Client: The target is the putative membrane protein insertion efficiency factor from Phenylobacterium zucineum: MNLYESCVRGALRAYKLTLSPLIGRQCRFFPTCSEYAAEALIGHGPVRGSWLTVRRLCRCHPWGPSGWDPPPPPRRKGAKWTCET

The starting antibody Fv is: VH: QVQLVESGGGVVRPGRSLRLSCAASGFTLRYYGMNWVRQAPGKGLEWVAYISPYIGTKYYRDSVKGRFTISRDDSKNTLYLQMNSLRTEDTAVYYCARESAFYPDEDYYVSIMAVWGLGTTVTVSS VL: DIVMTQSPLSLSVTPGEPASISCRSSQSLVHYNGYNVLDWYLQKPGHSPQLLIYLASYRLSGVPDRFSGSGSGTEYTLKISRVEAEDVGVYYCMQHFGPPFTFGQGTKLEIK

The predicted pose of the binder on its target:
């Protein structure tokens, strides 16, 4: 587990212990926005992970949709967009 | 080739514990969502637990919450299900299942249980 | 929890004839992106389950084109246009709209 992953996991834990109880659960999706963010940042890196997280936050509100909404699987090698894994 | 092999099943008395293992080969376990699904003798399939890629967010069916723990060891590329306080209704064949990514169109991904292990049998009887 | 109800629970079909299995959910399985989040599995006797259809209508690579899925909202159907002997087993629908993920009871397909 590298330093970046450790920092992201640490930030998630800190959020869960401090701010999460105070804010409560506002998101109707699974996983929650903080869990989505950590998964996206670790899987996709800081740039794409952050963009995915912002898009997820736009969907998360009390009147919004619900359901299973994990981050998409990452591409491990660079470059060409394809429609297969 | 991608393969999942479960182990650790057996016969135990109610109230005891077992730990199931699911050894993965041909892929790196931590990159994929993983599930445990069980099937009681002569009955249908029943989802048990899920663990997310990377951070390991966990979900359980209600009947096993607090008793079962899904986990993984990335260094051993192995998924686990720790089953405590076993009951007779937990008697089943337990499968581990990996999600695979599918592309219904060029702008969307979905992850679906597509790779299944062979199953390991757990019998809880007095 | 989303309850998945399959009908019929048992089906006996003459080889070469069509078969139809329906699956009803207790709530809509339509995702915000418009897809119906329901999958079909086949468990052949003595084997692990195998995925056939995902997102209600998308056939997995390697699955014969005699299998087709349809439906939306709360009602879904798996059709086999010409049943063959190798199609014997138990068919399950599953919702993965949200945890806890749930299966239907299963439909056992037999050859007459």
């Amino acid at each position: 587990m590298n330093l970046y992953e450790s920092c992201v996991r640490g930030a998630l834990r800190a959020y869960k212990l401090t701010l999460s109880p105070l804010i409560g659960r506002q998101c109707r999706f699974f996983p929650t926005c903080s869990e989505y963010a950590a998964e996206a940042l670790i899987g996709h890196g800081p740039v794409r992970g952050s963009w995915l997280t912002v898009r997820r936050l736009c969907r998360c509100h009390p009147w919004g949709p619900s359901g299973w909404d994990p981050p998409p699987p990452p591409r491990r090698k660079g470059a060409k967009w394809t429609c297969e894994t | 080739q991608v393969q999942l092999v479960e182990s650790g099943g057996g016969v135990v008395r109610p109230g005891r514990s077992l730990r199931l293992s699911c050894a993965a080969s041909g892929f790196t376990l931590r990159y994929y969502g993983m599930n445990w699904v069980r099937q009681a003798p002569g009955k249908g399939l029943e989802w048990v637990a899920y663990i997310s890629p990377y951070i390991g967010t966990k979900y359980y069916r209600d009947s096993v919450k607090g008793r079962f723990t899904i986990s993984r060891d990335d260094s051993k590329n192995t998924l686990y299900l720790q089953m405590n306080s076993l009951r007779t209704e937990d008697t089943a064949v337990y499968y581990c299942a990996r999600e695979s990514a599918f592309y219904p169109d060029e702008d969307y991904y979905v992850s679906i249980m597509a790779v299944w292990g062979l199953g390991t049998t757990v019998t809880v009887s007095s | 929890d989303i309850v998945m109800t399959q009908s019929p629970l048992s089906l006996s079909v003459t080889p070469g004839e069509p078969a139809s299995i329906s699956c009803r959910s207790s709530q809509s399985l339509v995702h915000y992106n418009g897809y119906n989040v329901l999958d079909w599995y086949l468990q052949k006797p003595g084997h692990s389950p195998q995925l056939l259809i995902y997102l209600a209508s998308y056939r997995l690579s390697g699955v014969p084109d005699r299998f087709s899925g349809s439906g939306s909202g709360t009602e879904y159907t798996l059709k086999i246009s010409r049943v063959e002997a190798e199609d014997v087993g138990v068919y399950y629908c599953m919702q993965h709209f949200g945890p806890p993920f749930t299966f239907g009871q299963g439909t056992k397909l037999e050859i007459k």

Consultant: Every structure and change in binding described here is a prediction, not a measurement.

Client: True or false: H:Y109H+L:H31F, numbering sequentially along the heavy (H:) and light (L:) chains, would boost affinity.

Consultant: True, predicted affinity goes up, and this candidate becomes the parent. In CDR-H3, H:Y109 rests on the target's P72 and P73 (target residues carry no prefix). Histidine keeps both, adds P71 and hydrogen-bonds to its backbone. In CDR-L1, phenylalanine trades a hydrogen bond to the W68 backbone for packing against F29, G67 and D69. Either swap could be responsible.

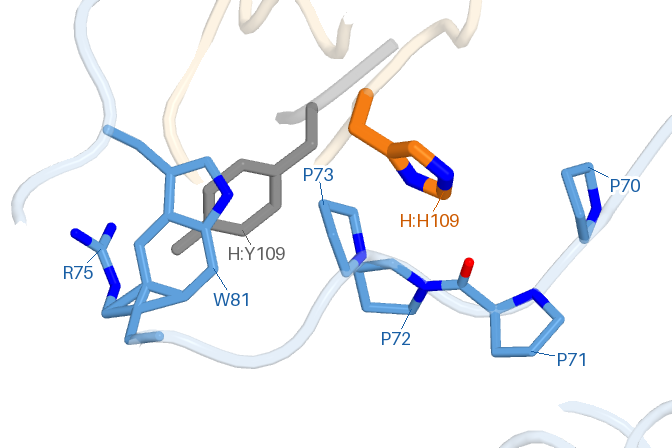
H:Y109H is shown near P70–P73, with the old side chain gray, the new one orange and target residues blue. Here and below, any dashes link polar atoms that lie close in one sampled model; only those that persist from model to model count as bonds in the text.

Client: I'm worried H:Y59V+L:R59N+L:L60Y might wreck binding. Should I be?

Consultant: Yes, binding is predicted to worsen. H:Y59 spans F30 and W68, whereas valine reaches only W68. L:Y60 gains a hydrogen bond to E84, and L:59 makes no lasting contact either way. Lost aromatic packing is a plausible cause, though it isn't isolated.

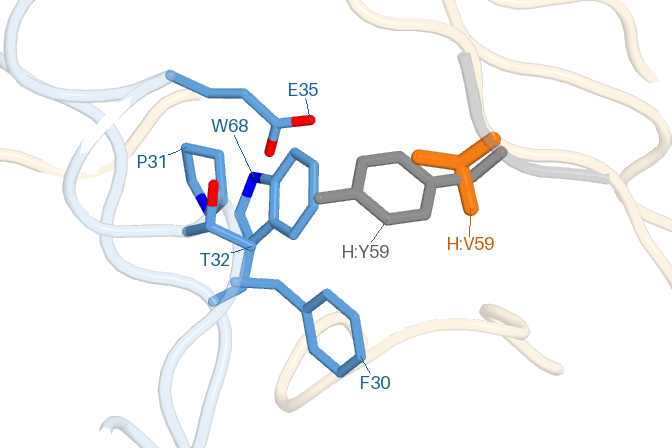
H:Y59V is shown with F30, E35 and W68.

Client: Is L:L60D predicted to improve on the parent?

Consultant: No, it is probably a step backward. Neither residue holds a contact from this CDR-L2 position. Aspartate might be repelled by nearby E84, but that is conjecture.

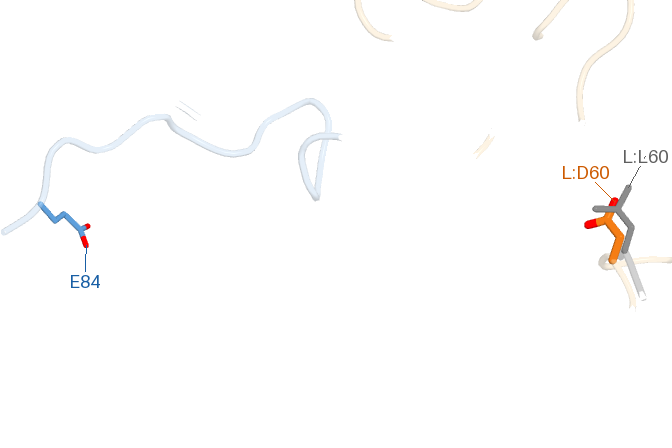
L:L60D is shown with E84.

Client: True or false: H:R30Y+L:F31H would raise affinity.

Consultant: False; computed affinity stays level. In CDR-H1, H:R30 forms a salt bridge with E5 but sits near the positive R9; tyrosine hydrogen-bonds to both. L:H31 regains its W68 backbone bond and gives up the phenylalanine's packing. The two effects may offset each other.

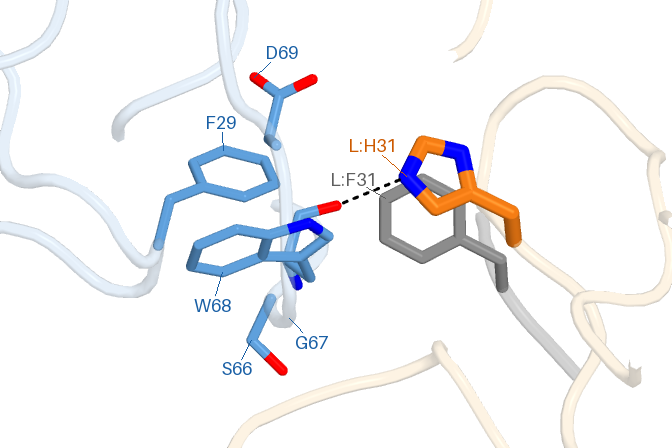
L:F31H is shown with F29 and S66–D69.

Client: Should I worry about H:Y50I+H:P104A?

Consultant: No, modelled binding seems unaffected. Isoleucine leans on W68 as tyrosine does, suggesting that another hydrophobic side chain can serve there. H:104 has no stable contact before or after.

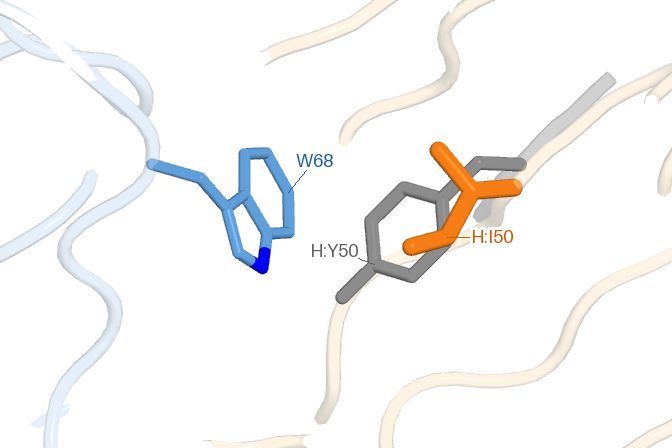
H:Y50I is shown with W68.

Client: Would reverting with H:H109Y be an improvement?

Consultant: No, a predicted step backward. Tyrosine keeps the contacts with P71–P73 and even adds packing and a backbone hydrogen bond at P70, so contacts don't explain the drop. This lone swap does favor histidine in the present parent.

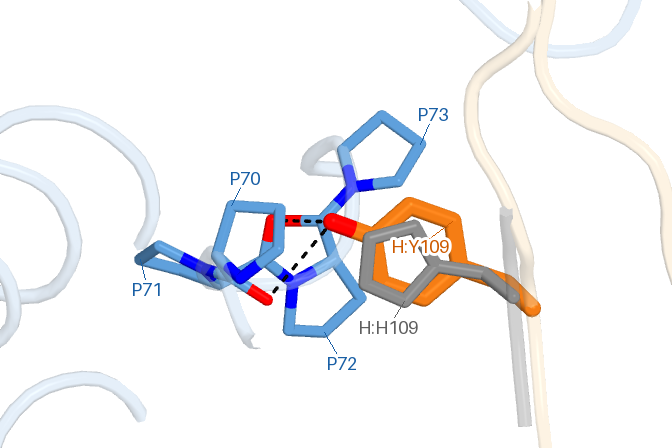
H:H109Y is shown with P70–P73.

Client: True or false: H:R30Y+H:G33P+L:F31H would strengthen binding.

Consultant: False; expected affinity holds steady. H:Y30 replaces the salt bridge with hydrogen bonds to E5 and R9, while H:P33, like glycine, has no regular partner. The pose shifts, and L:H31 only grazes W68 and D69 in place of the phenylalanine's packing.

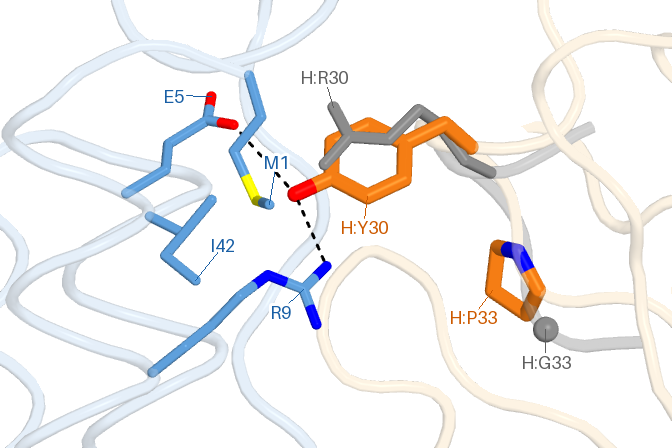
H:R30Y+H:G33P is shown with E5, R9 and I42.

Client: Could H:R30Y+H:S100D+L:F31H damage binding?

Consultant: Yes, binding is predicted to weaken. H:Y30 again bonds to E5 and R9, and L:H31 exchanges packing for its W68 bond. H:D100 touches C83, where serine has no firm contact. Since the other two swaps are neutral together, aspartate is the likely cause, perhaps because its charge is poorly accommodated.

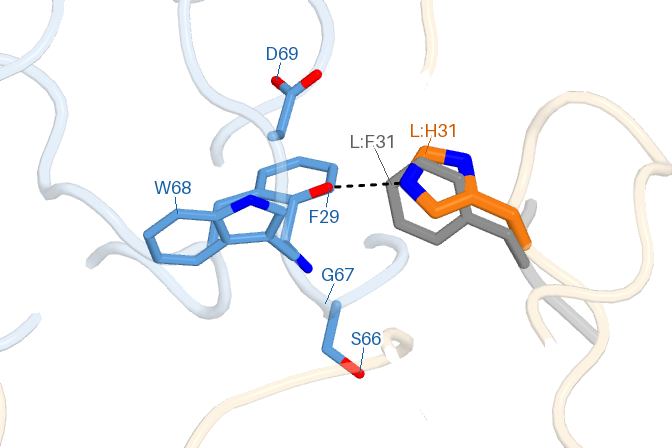
L:F31H is shown with F29, W68 and D69.

Client: Does H:G33P+H:A101G+H:S111Y improve on the parent?

Consultant: Yes, slightly, by prediction, and it becomes the parent. H:S111 has no lasting contact, but tyrosine lies against P70 and hydrogen-bonds to the P71 backbone, a bond H:H109 gives up. H:G101 loses alanine's packing on P73, and H:P33 stays unengaged. Aromatic rings suit proline surfaces, so tyrosine may help, but the gain belongs to the swaps jointly.

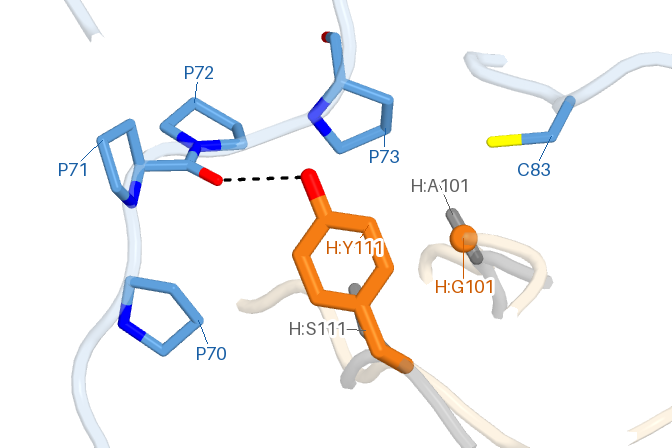
H:A101G+H:S111Y is shown with P70–P73 and C83.

Client: True or false: L:G98E would boost affinity.

Consultant: False; predicted affinity stays level. This CDR-L3 glycine brushes W68, whereas glutamate rests on F30. Its charge finds no partner, and neighboring L:F97 loses S66, which may cancel any benefit.

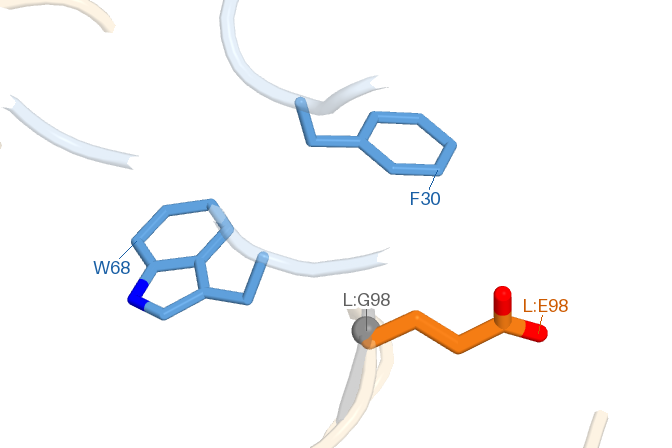
L:G98E is shown with F30 and W68.

Client: I'm worried H:G56S might hurt. Should I be?

Consultant: No, it is expected to enhance binding slightly, so this candidate is the new parent. Neither residue engages the target, but adjacent H:I55 picks up L12, while H:Y103 and H:E106 reach R75. Serine may act indirectly by steadying CDR-H2.

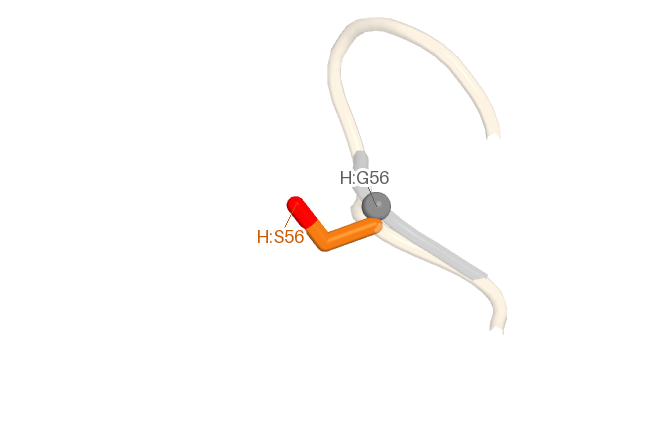
H:G56S is shown with no target residue close enough to draw.

Client: Is H:Y31D predicted to be an improvement?

Consultant: No, a step backward. Neither residue has a stable contact, yet CDR-H2 loses packing at L12, E35 and E39. The charge, or the missing ring, may unsettle that neighboring loop.

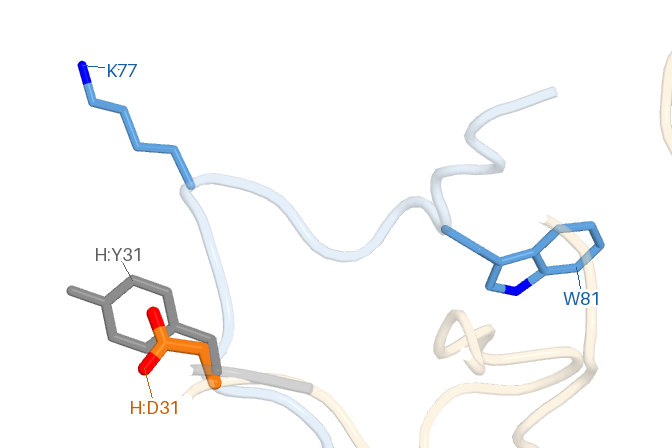
H:Y31D is shown with K77 and W81.

Client: True or false: L:F31H alone would raise affinity.

Consultant: False; computed affinity goes down. Phenylalanine covers F29, G67, W68 and D69, while histidine offers just the W68 backbone bond. This patch appears to prefer broad nonpolar packing. That also hints that H:R30Y compensates in the earlier neutral pairing, although the parent differs.

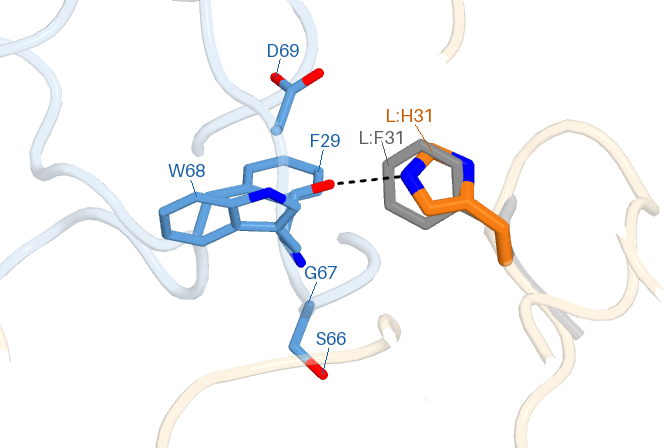
L:F31H is shown with F29, G67, W68 and D69.

Client: Is there reason to fear L:H96M?

Consultant: No, it seems to leave predicted binding alone. Histidine and methionine both merely skim W68, so neither appears to contribute much directly.

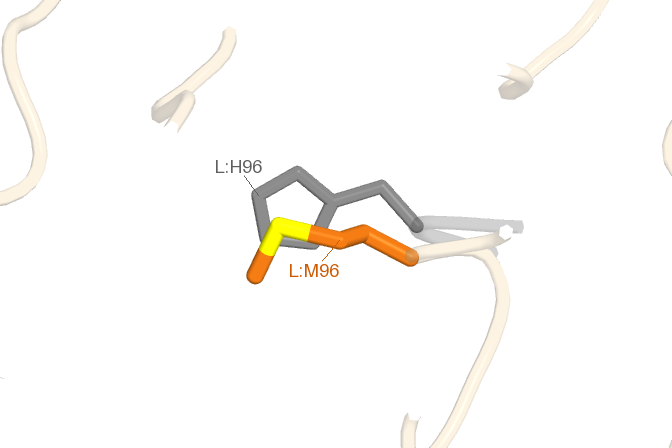
L:H96M is shown with no target residue in drawing range.

Client: Would H:E106T+H:H109I beat the parent?

Consultant: No, it is modelled as worse. H:T106 keeps the R75 hydrogen bond, which runs through the backbone. Isoleucine retains P72 and P73 but loses P71 and cannot make histidine's bond to the P70 backbone. That points toward H:H109I without isolating it.

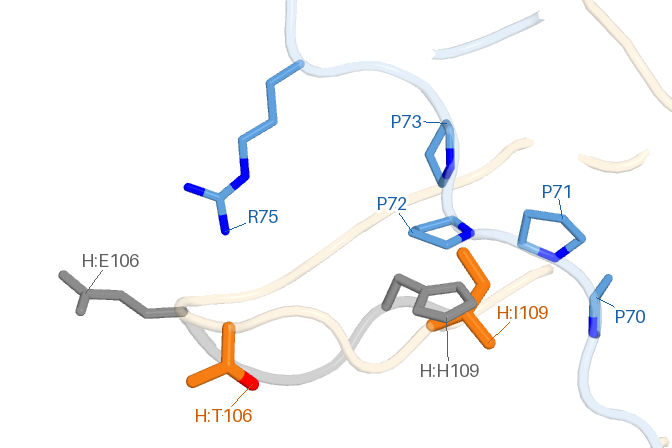
H:E106T+H:H109I is shown with P70–P73 and R75.

Client: True or false: H:H109Y would boost affinity in the current parent.

Consultant: False; predicted affinity stays level. Tyrosine preserves the P70 bond and the packing on P71–P73, and adds W81. Its earlier penalty is gone, so the preference here seems to depend on the surrounding residues.

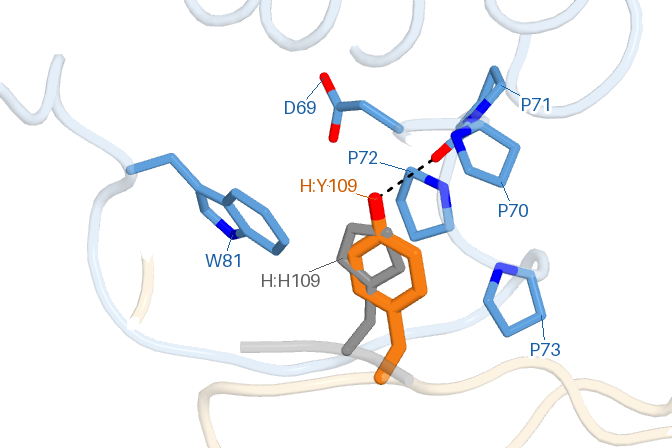
H:H109Y is shown with P70–P73 and W81.

Client: Should I worry that L:S61T might spoil binding?

Consultant: No, little change is expected. Serine grazes T85 and threonine grazes C83, consistent with a conservative swap at the interface's edge.

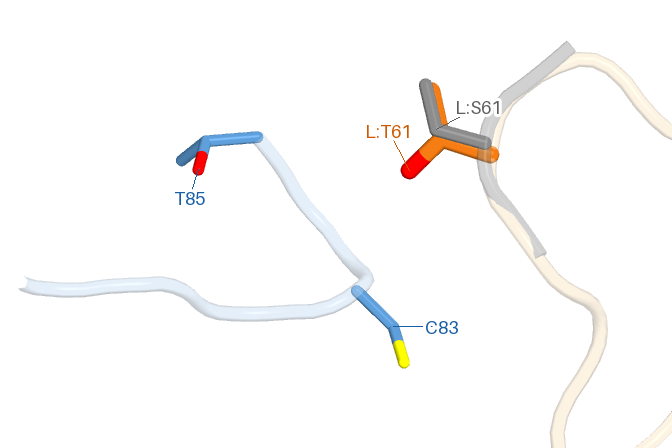
L:S61T is shown with C83 and T85.

Client: Which candidate is best overall?

Consultant: The one carrying H:G33P+H:G56S+H:A101G+H:Y109H+H:S111Y+L:H31F. It is predicted to bind far better than the start, with moderate confidence in its interface. Its sequence is: VH: QVQLVESGGGVVRPGRSLRLSCAASGFTLRYYPMNWVRQAPGKGLEWVAYISPYISTKYYRDSVKGRFTISRDDSKNTLYLQMNSLRTEDTAVYYCARESGFYPDEDYHVYIMAVWGLGTTVTVSS VL: DIVMTQSPLSLSVTPGEPASISCRSSQSLVFYNGYNVLDWYLQKPGHSPQLLIYLASYRLSGVPDRFSGSGSGTEYTLKISRVEAEDVGVYYCMQHFGPPFTFGQGTKLEIK

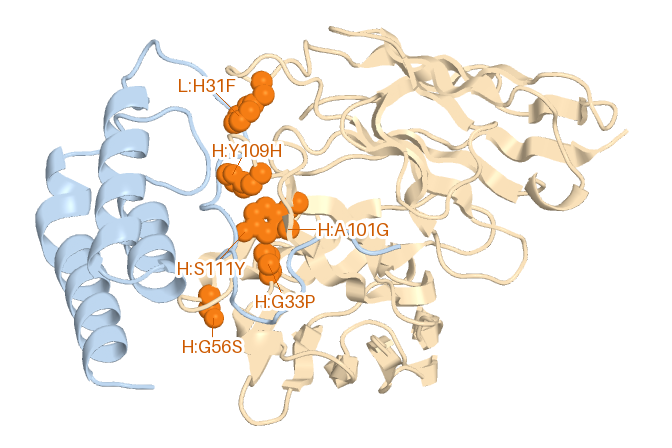
The final complex is shown with the target pale blue, the binder pale orange and side chains that differ from the start as orange spheres.

Client: What does this target want from a binder?

Consultant: The predictions favor rings against its aromatic and proline-rich loops. The patch around F29, F30 and W68 takes phenylalanine at L:31, supported by L:Y32, L:F97, L:P99, L:F101, H:Y59 and a hydrophobic residue at H:50. Along P70–P73, they favor rings that can also donate hydrogen bonds to backbone carbonyls: H:Y103, H:Y111 and H:H109, where tyrosine matches histidine only in the later parent. On the helices, H:Y54 and H:I55 provide hydrophobic packing while H:R30 pairs with E5, and serine at H:56 helps slightly without a direct contact.

They disfavor histidine alone at L:31 and aspartate at H:31, and probably aspartate at H:100 and L:60 too. Branched aliphatic residues at H:59 or H:109 are suspect, though seen only alongside other swaps. Extra contacts by themselves do not ensure better predicted binding.